# Fitting a nanobody to an S-layer homology domain

On this S-layer homology domain-containing protein from Lysinibacillus sphaericus, our nanobody covers an exposed loop and the helices beside it. The surface mixes aromatic and aliphatic side chains with charges and accessible backbone.

Target sequence: MASAAGFSDVAGNDHEVAINALADAGIINGYADGSFKPNQTINRGQVVKLLGRYLEAQGQEIPADWNSKQRFNDLPVTAEEELVKYAALAKDAGVFNGSNGNLNASQTMQRQQMAVVLVRAIKE

Starting nanobody: QVQLQESGGGSVQAGGSLRLSCVASGSTSSIIQTDWYRQAPGKQRELVAGINIFDLTLYGDFVKGRFTISRDNAKNTVYLQMDSLKPEDTAVYYCAAVVKISRSSRTAYWGHGTQVTVSS

Modelled complex:
Amino acid sequence: MASAAGFSDVAGNDHEVAINALADAGIINGYADGSFKPNQTINRGQVVKLLGRYLEAQGQEIPADWNSKQRFNDLPVTAEEELVKYAALAKDAGVFNGSNGNLNASQTMQRQQMAVVLVRAIKE
Amino acid sequence: QVQLQESGGGSVQAGGSLRLSCVASGSTSSIIQTDWYRQAPGKQRELVAGINIFDLTLYGDFVKGRFTISRDNAKNTVYLQMDSLKPEDTAVYYCAAVVKISRSSRTAYWGHGTQVTVSS
């Protein structure tokens, strides 16, 4: 049975509501085969970049000091440019504050967990 | 009304590299996701990689860091860089673009495929 957003693999999923809300908003999408793949892994760095790019598309500006002000203990401003930029935007917007001062970019999660994180972040 | 044209396939020895291109035309601004799939003879089609309009990527487990999907919006093109190729990667590779029709409906447009052959 397909979900409200039409995905073949999320009906009855504990996070179905979050998945459908983000798909409706166009923030996350399924694949050409009709699946969402809720159990596939991604990392927090990908989530932060996605969130930052979404905020930028909504009109928010990358902070002018993105490359001079370190915002997470484990993310020096000399790290990957896109990650540093979008982590700065997400942090300053208050939508991604990390854990104990750290971004933990390599920490993995499932795509269904990403949906919850993203819904929580964009509600504010 | 999206048309997709794949290119960049061919024959390569194991360990080699190829870059596939998928050029989209038509209503390209309506594309929300672009994927690469592959199908070897006698096997089911499987997702290789996908990328959305915010550059969120996903790779099939078999990729193990060897392939990279990327996009260039100015050229309406999505690339699949394939490194460290193995004979097991031999397949027809298809590009697919997802367009949102409504809250509950998406449709996909598929290219005709490009052959990748990896010899030992």

Numbering runs sequentially along each chain, without an antibody scheme. All structures and binding effects here are computed predictions, not measurements. Each variant changes the incumbent, the best design so far, and is compared with it.

## CDR1, CDR2 and the surface beneath them

Problem: Binder Gly50 grazes target Tyr31, while Phe54 nestles among target Ile27, Leu50, Arg53 and Tyr54. Does Gly50Ile+Phe54Leu leave binding unchanged?

Solution: No, predicted binding falls sharply. Ile50 rests on Tyr31, but Leu54 keeps only Ile27. Losing the ring or crowding Tyr31 could each be responsible.

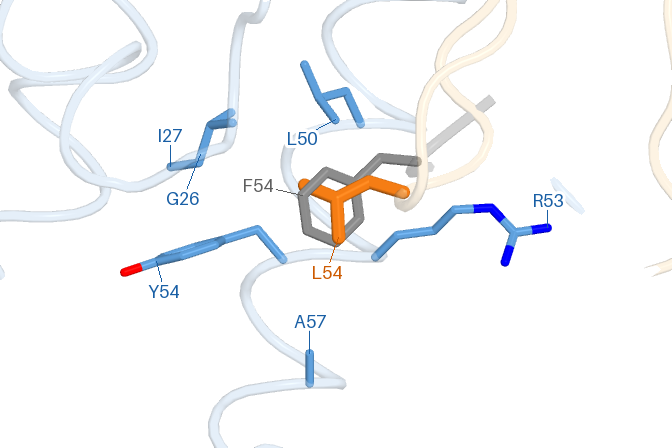
Phe54Leu near target Ile27, Leu50, Arg53 and Tyr54, with the old side chain gray, the new one orange and target residues blue. In every panel, a dashed line is a polar contact in that particular model; the description keeps to bonds found in a majority of the models.

Problem: Binder Ile32, in CDR1, lies against target Asn29 and makes a backbone hydrogen bond to it. How would Ile32His change the interaction?

Solution: It is predicted to strengthen it, and His32 joins the incumbent. Histidine still touches Asn29, and binder Arg106 gains a hydrogen bond to that residue's backbone. A polar side chain probably suits this polar neighbor better.

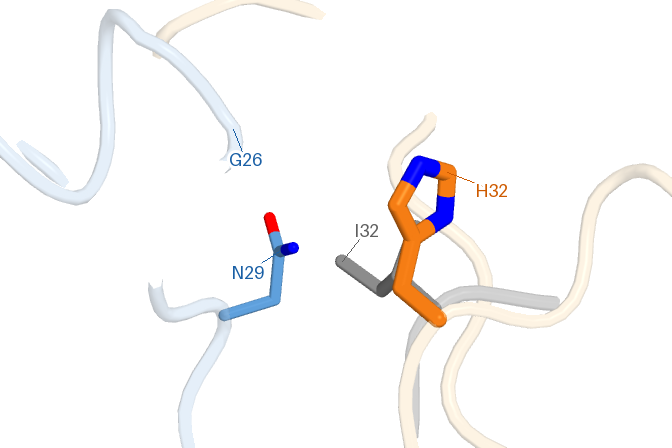
Ile32His beside target Gly26 and Asn29.

Problem: Binder Leu56, in CDR2, contacts target Gln46, Leu50 and Met114. Up, down or flat: how does Leu56Arg affect binding?

Solution: Far down, by the prediction, with no reliable bound arrangement. A long, charged side chain likely fits poorly in this largely hydrophobic spot.

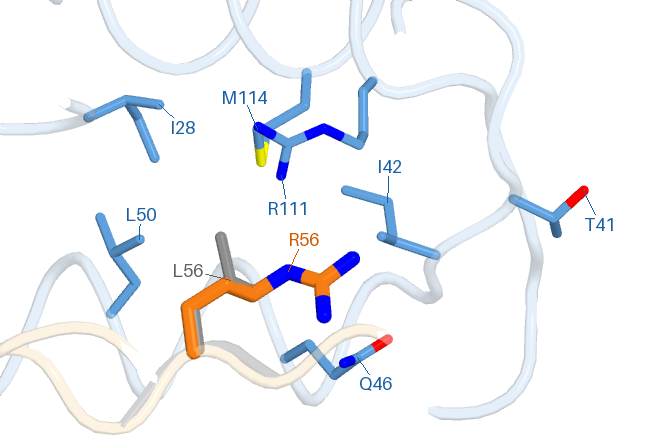
Leu56Arg, overlaid on the earlier design's pose, near target Gln46, Leu50 and Met114.

Problem: Does Leu56Gln, a neutral change against the same target Gln46, Leu50 and Met114, leave binding unchanged?

Solution: No, computed binding drops steeply. Gln56 touches target Ile42 and Leu50 but loses Gln46 and Met114. Together, the two variants suggest this site prefers a nonpolar side chain.

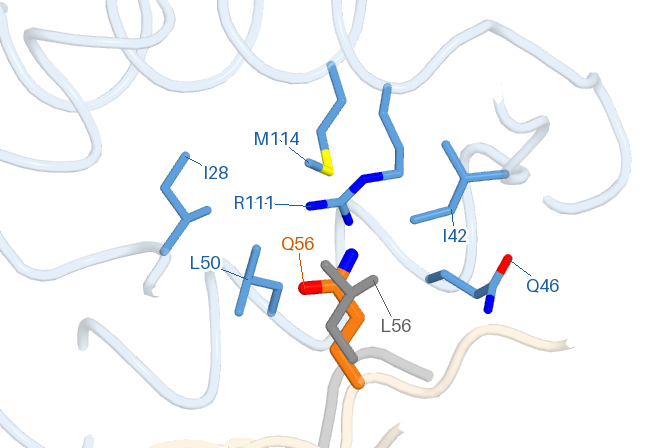
Leu56Gln among target Ile42, Gln46, Leu50 and Met114.

Problem: Binder Thr57 hydrogen-bonds to target Gln46 through its backbone. What would Thr57Gln do to the interaction?

Solution: Likely little: the prediction is about level, and Thr57 stays. Glutamine keeps the backbone bond, which may explain the tolerance.

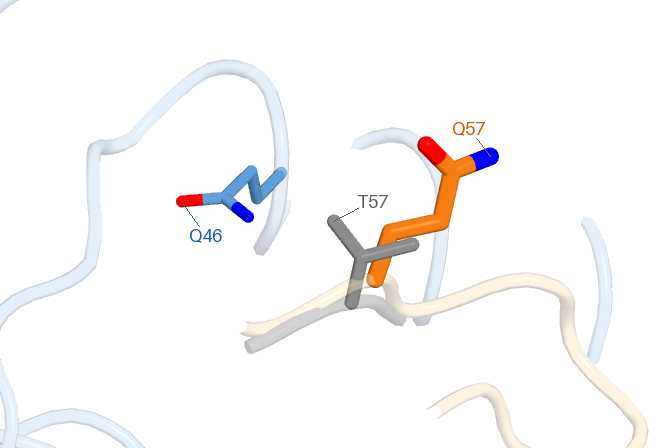
Thr57Gln beside target Gln46.

Problem: Binder Leu58 lies against target Tyr31, Lys37 and Gln40. Does Leu58Phe send binding up, down or nowhere?

Solution: Predicted binding is roughly flat, so Leu58 remains. The ring retains Tyr31 and Gln40 but loses Lys37. Extra bulk seems to buy nothing.

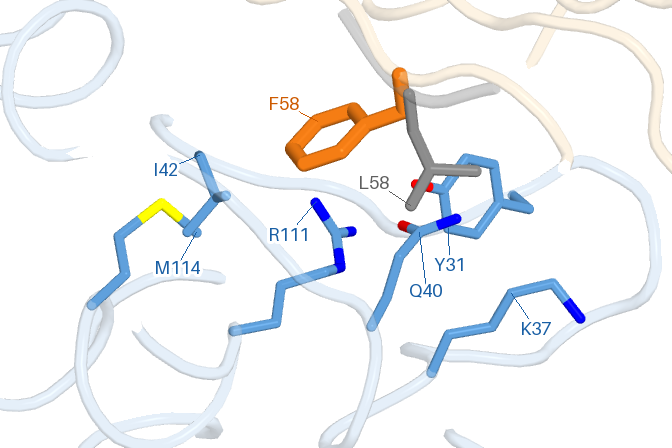
Leu58Phe near target Tyr31, Lys37 and Gln40.

## The central loop and its neighbors

Problem: Binder His32 touches target Asn29, while Asp35 rests on target Tyr31 and hydrogen-bonds to the backbone of target Ala32. Does His32Gln+Asp35Ser leave binding unchanged?

Solution: No, it is expected to go down. Gln32 only brushes target Gly26 and Asn29, and Ser35 has no lasting contact. Both positions loosen, so neither takes the blame alone.

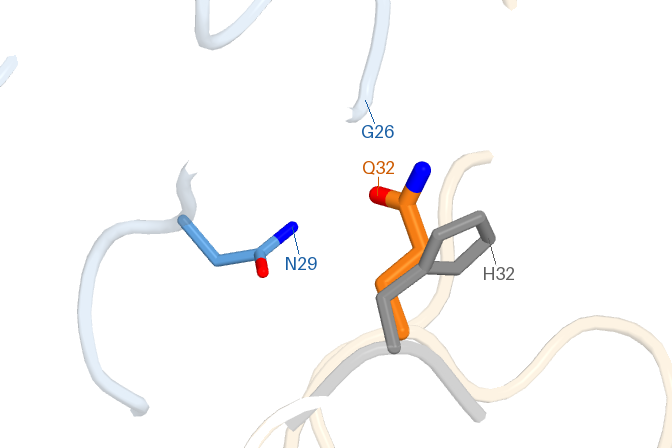
His32Gln beside target Gly26 and Asn29.

Problem: Binder Ala96, at the base of CDR3, just reaches target Ala32. How would Ala96Tyr change the interaction?

Solution: The prediction is much weaker binding. Tyr96 presses on Ala32, but binder Asp35 loses its hydrogen bond there and His32 leaves target Asn29. The large ring probably pushes a close-fitting interface out of register.

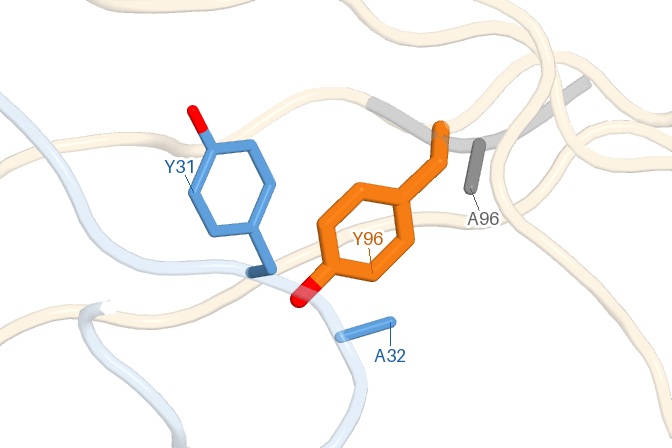
Ala96Tyr beside target Tyr31 and Ala32.

Problem: Binder Asp55 forms a salt bridge with target Arg53. Binder Arg106 touches target Phe7 and hydrogen-bonds to the backbone of target Ala5 and Asn29. Is Asp55Gln+Arg106Ile up, down or flat?

Solution: Down, as modelled. Gln55 touches Arg53 without the salt bridge, and Ile106 meets target Phe7 and Gly30 without the hydrogen bonds. Either polar loss could matter.

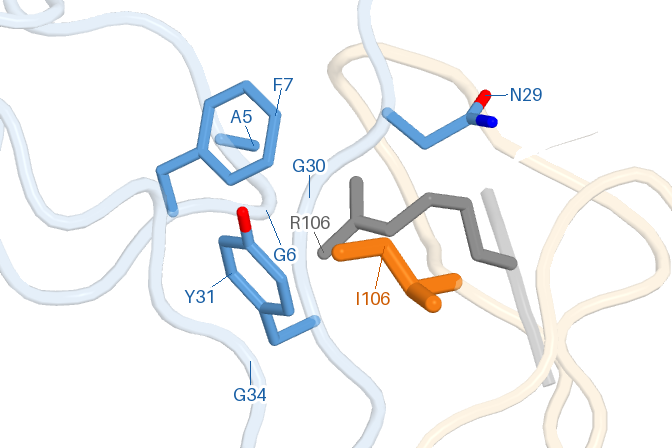
Arg106Ile near target Ala5, Phe7, Asn29 and Gly30.

Problem: Binder His32 sits against target Asn29, and the backbone of Thr57 bonds to target Gln46. Does His32Asn+Thr57Leu leave binding unchanged?

Solution: Yes, roughly, in the prediction, and the incumbent stands. Asn32 keeps the Asn29 contact, while Leu57 hardly reaches Gln46. Both positions look tolerant, though opposing effects could cancel.

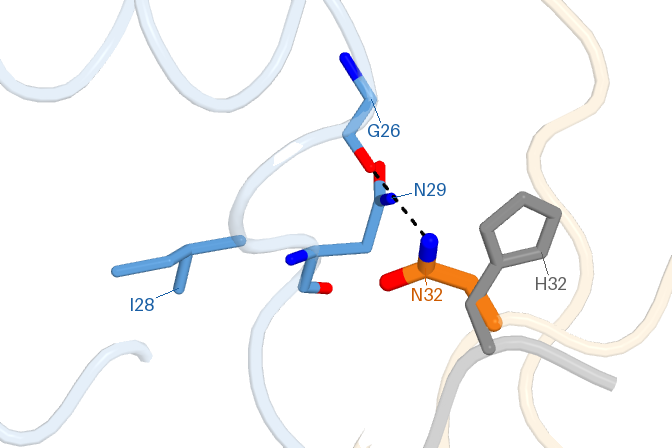
His32Asn near target Gly26, Ile28 and Asn29.

## The helical patch and the loops alongside

Problem: Binder Phe54 contacts target Ile27, Leu50, Arg53 and Tyr54, and Asp55 pairs with that arginine. How would Phe54Trp+Asp55Tyr change the interaction?

Solution: Computed binding strengthens, and both changes enter the incumbent. Trp54 keeps those neighbors, reaches target Ala57, and adds hydrogen bonds involving target Ile27 and Arg53. Tyr55 lies against Arg53, giving up the salt bridge. Broader aromatic coverage may help, but the credit belongs to the pair.

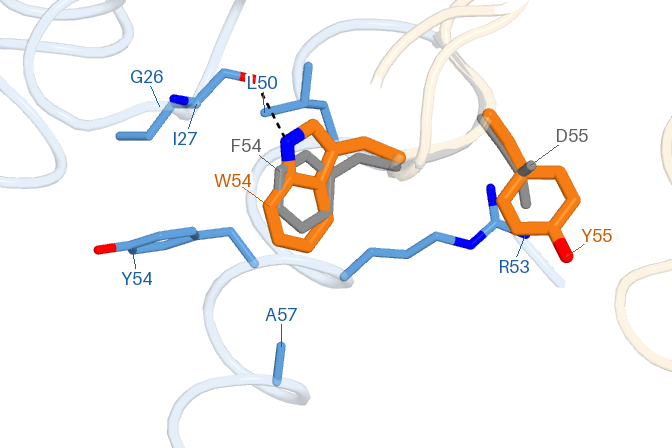
Phe54Trp+Asp55Tyr against target Ile27, Leu50, Arg53, Tyr54 and Ala57.

Problem: Binder Arg106, in CDR3, bonds to the backbone of target Ala5 and Asn29 and leans on Phe7 and Asn29. Up, down or flat for Arg106Lys?

Solution: Down, the prediction says. Lysine keeps the Ala5 bond and touches Asn29, but loses the second bond and Phe7. Arginine's broad, flat end probably spans this site in a way charge alone cannot.

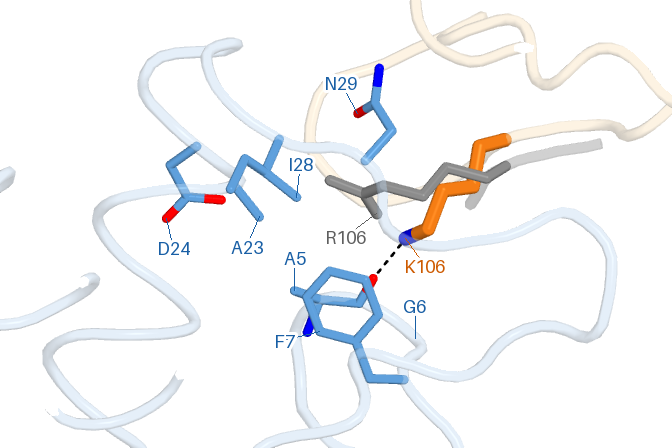
Arg106Lys near target Ala5, Phe7 and Asn29.

Problem: Binder Asp35 engages target Tyr31 and the backbone of target Ala32, which binder Ala108 also touches. Does Asp35Val+Ala108Ile leave binding unchanged?

Solution: No, predicted binding plunges, and no dependable complex emerges. Valine's side chain cannot hydrogen-bond and isoleucine may crowd Ala32, but their effects cannot be separated.

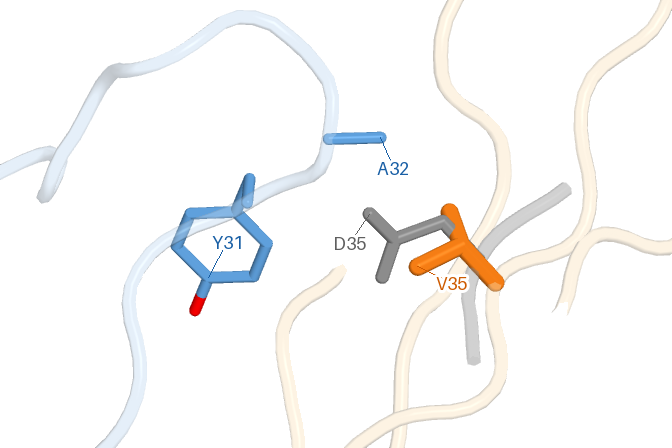
Asp35Val beside target Tyr31 and Ala32.

Problem: Binder Tyr55 rests on target Arg53, and Leu58 on target Tyr31, Lys37 and Gln40. What would Tyr55Asp+Leu58Ile do to the interaction?

Solution: It is expected to weaken it. Asp55 touches Arg53 without recovering the salt bridge, Ile58 loses Lys37, and binder Trp54 no longer nestles against target Ile27. Tyr55 may support its neighbor, though the second change clouds that reading.

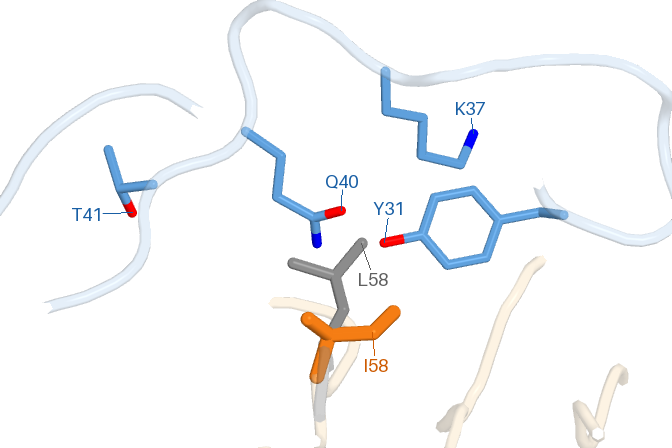
Leu58Ile near target Tyr31, Lys37 and Gln40.

Problem: With binder Leu58 still against target Tyr31, Lys37 and Gln40, is Leu58Ser up, down or flat?

Solution: Up, as computed, and Ser58 is carried forward. Serine gives up Lys37 and Gln40 but stays against Tyr31 and hydrogen-bonds to it. A well-placed hydroxyl seems worth more here than the bulk of leucine or phenylalanine.

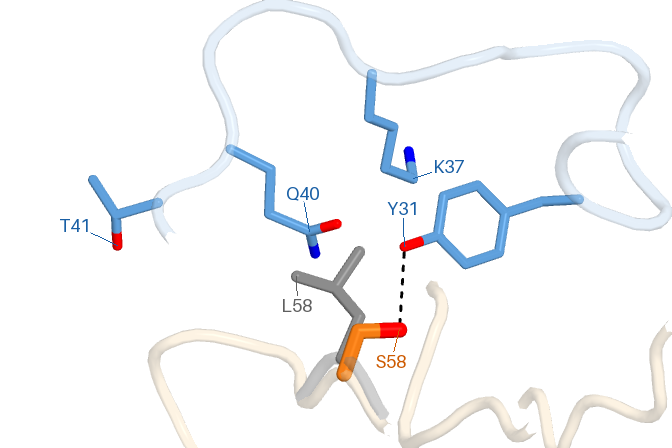
Leu58Ser near target Tyr31, Lys37 and Gln40.

Problem: Binder Trp54 covers target Ile27, Leu50, Arg53, Tyr54 and Ala57, and bonds to the Ile27 backbone. Does Trp54Tyr leave binding unchanged?

Solution: Yes, predicted binding is about the same, and Trp54 stays. Tyrosine loses Ala57 and the hydrogen bond but covers the other four residues. That shared aromatic contact is probably what counts most.

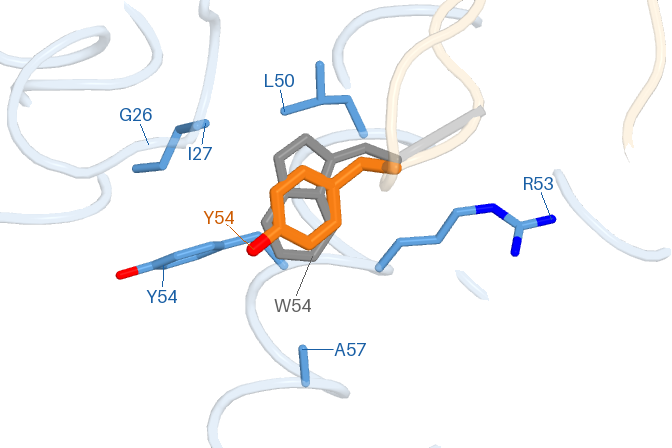
Trp54Tyr among target Ile27, Leu50, Arg53, Tyr54 and Ala57.

Problem: Binder Asp35 rests on target Tyr31 and bonds to the backbone of target Ala32. How would Asp35Asn change the interaction?

Solution: It is predicted to weaken it drastically, leaving no trustworthy docked structure. Asparagine is nearly the same size, so the carboxylate itself seems important, perhaps as a strong acceptor for the backbone NH. That also fits the serine and valine variants.

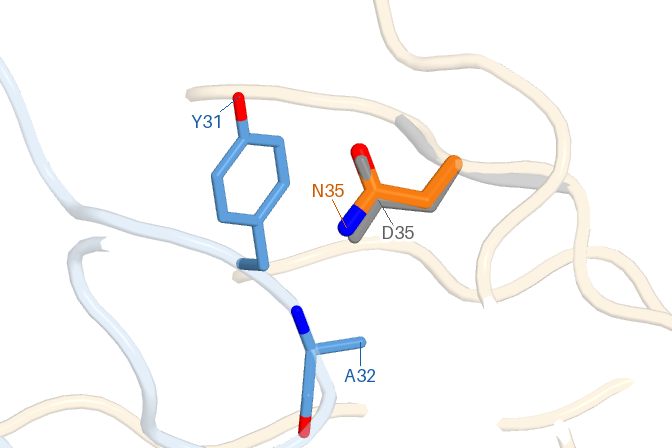
Asp35Asn, overlaid on the earlier design's pose, beside target Tyr31 and Ala32.

Problem: Binder Trp54 still spans target Ile27, Leu50, Arg53, Tyr54 and Ala57. Up, down or flat for Trp54Asn?

Solution: Far down in the prediction. Asn54 hydrogen-bonds to target Gly26, Ile27 and Arg53 but packs only against Leu50, and binder His32 loses target Asn29. Hydrogen bonds apparently cannot replace a ring here.

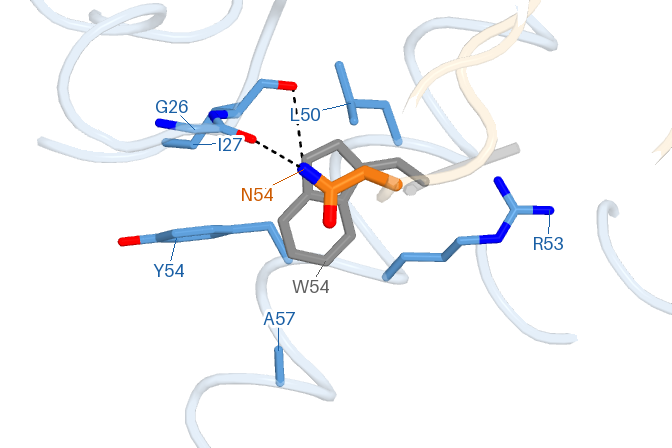
Trp54Asn among target Gly26, Ile27, Leu50 and Arg53.

## The whole interface

The best design carries Ile32His+Phe54Trp+Asp55Tyr+Leu58Ser. Its interface is modelled with confidence, and its predicted binding is far better than the starting nanobody's.

Final sequence: QVQLQESGGGSVQAGGSLRLSCVASGSTSSIHQTDWYRQAPGKQRELVAGINIWYLTSYGDFVKGRFTISRDNAKNTVYLQMDSLKPEDTAVYYCAAVVKISRSSRTAYWGHGTQVTVSS

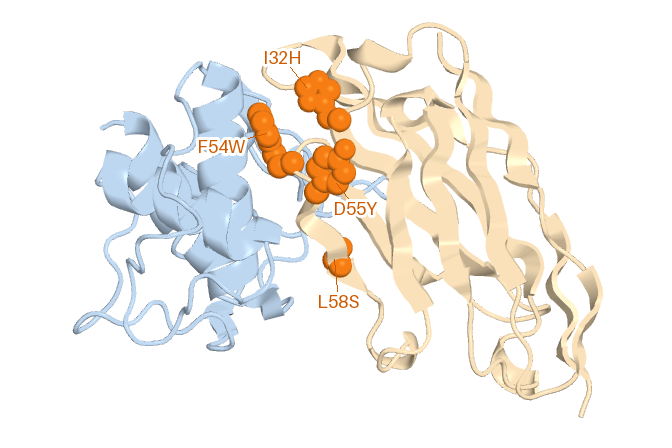
The final complex, with the target pale blue, the binder pale orange and side chains that differ from the start as orange spheres.

So what does this target want? At its central loop, around Tyr31 and Ala32, the predictions favor aspartate at binder position 35, a small hydroxyl at 58 and a small residue at 96. Binder Tyr37, Leu47, Val98, Ala108 and Trp110 complete that contact, though none was changed on its own.

On the helical patch, they favor tryptophan or tyrosine at binder position 54, tyrosine at 55 against target Arg53, and leucine at 56 against target Leu50 and Met114. Position 57 appears tolerant.

Around the edge, they favor histidine, or possibly asparagine, at binder position 32 beside target Asn29, and arginine at 106. Binder Lys100 and Arg103 meet target Asp24, but their importance is untested.

The predictions argue against neutralizing binder Asp35, removing the ring at 54, putting a polar or charged residue at 56, or placing a bulky ring at 96.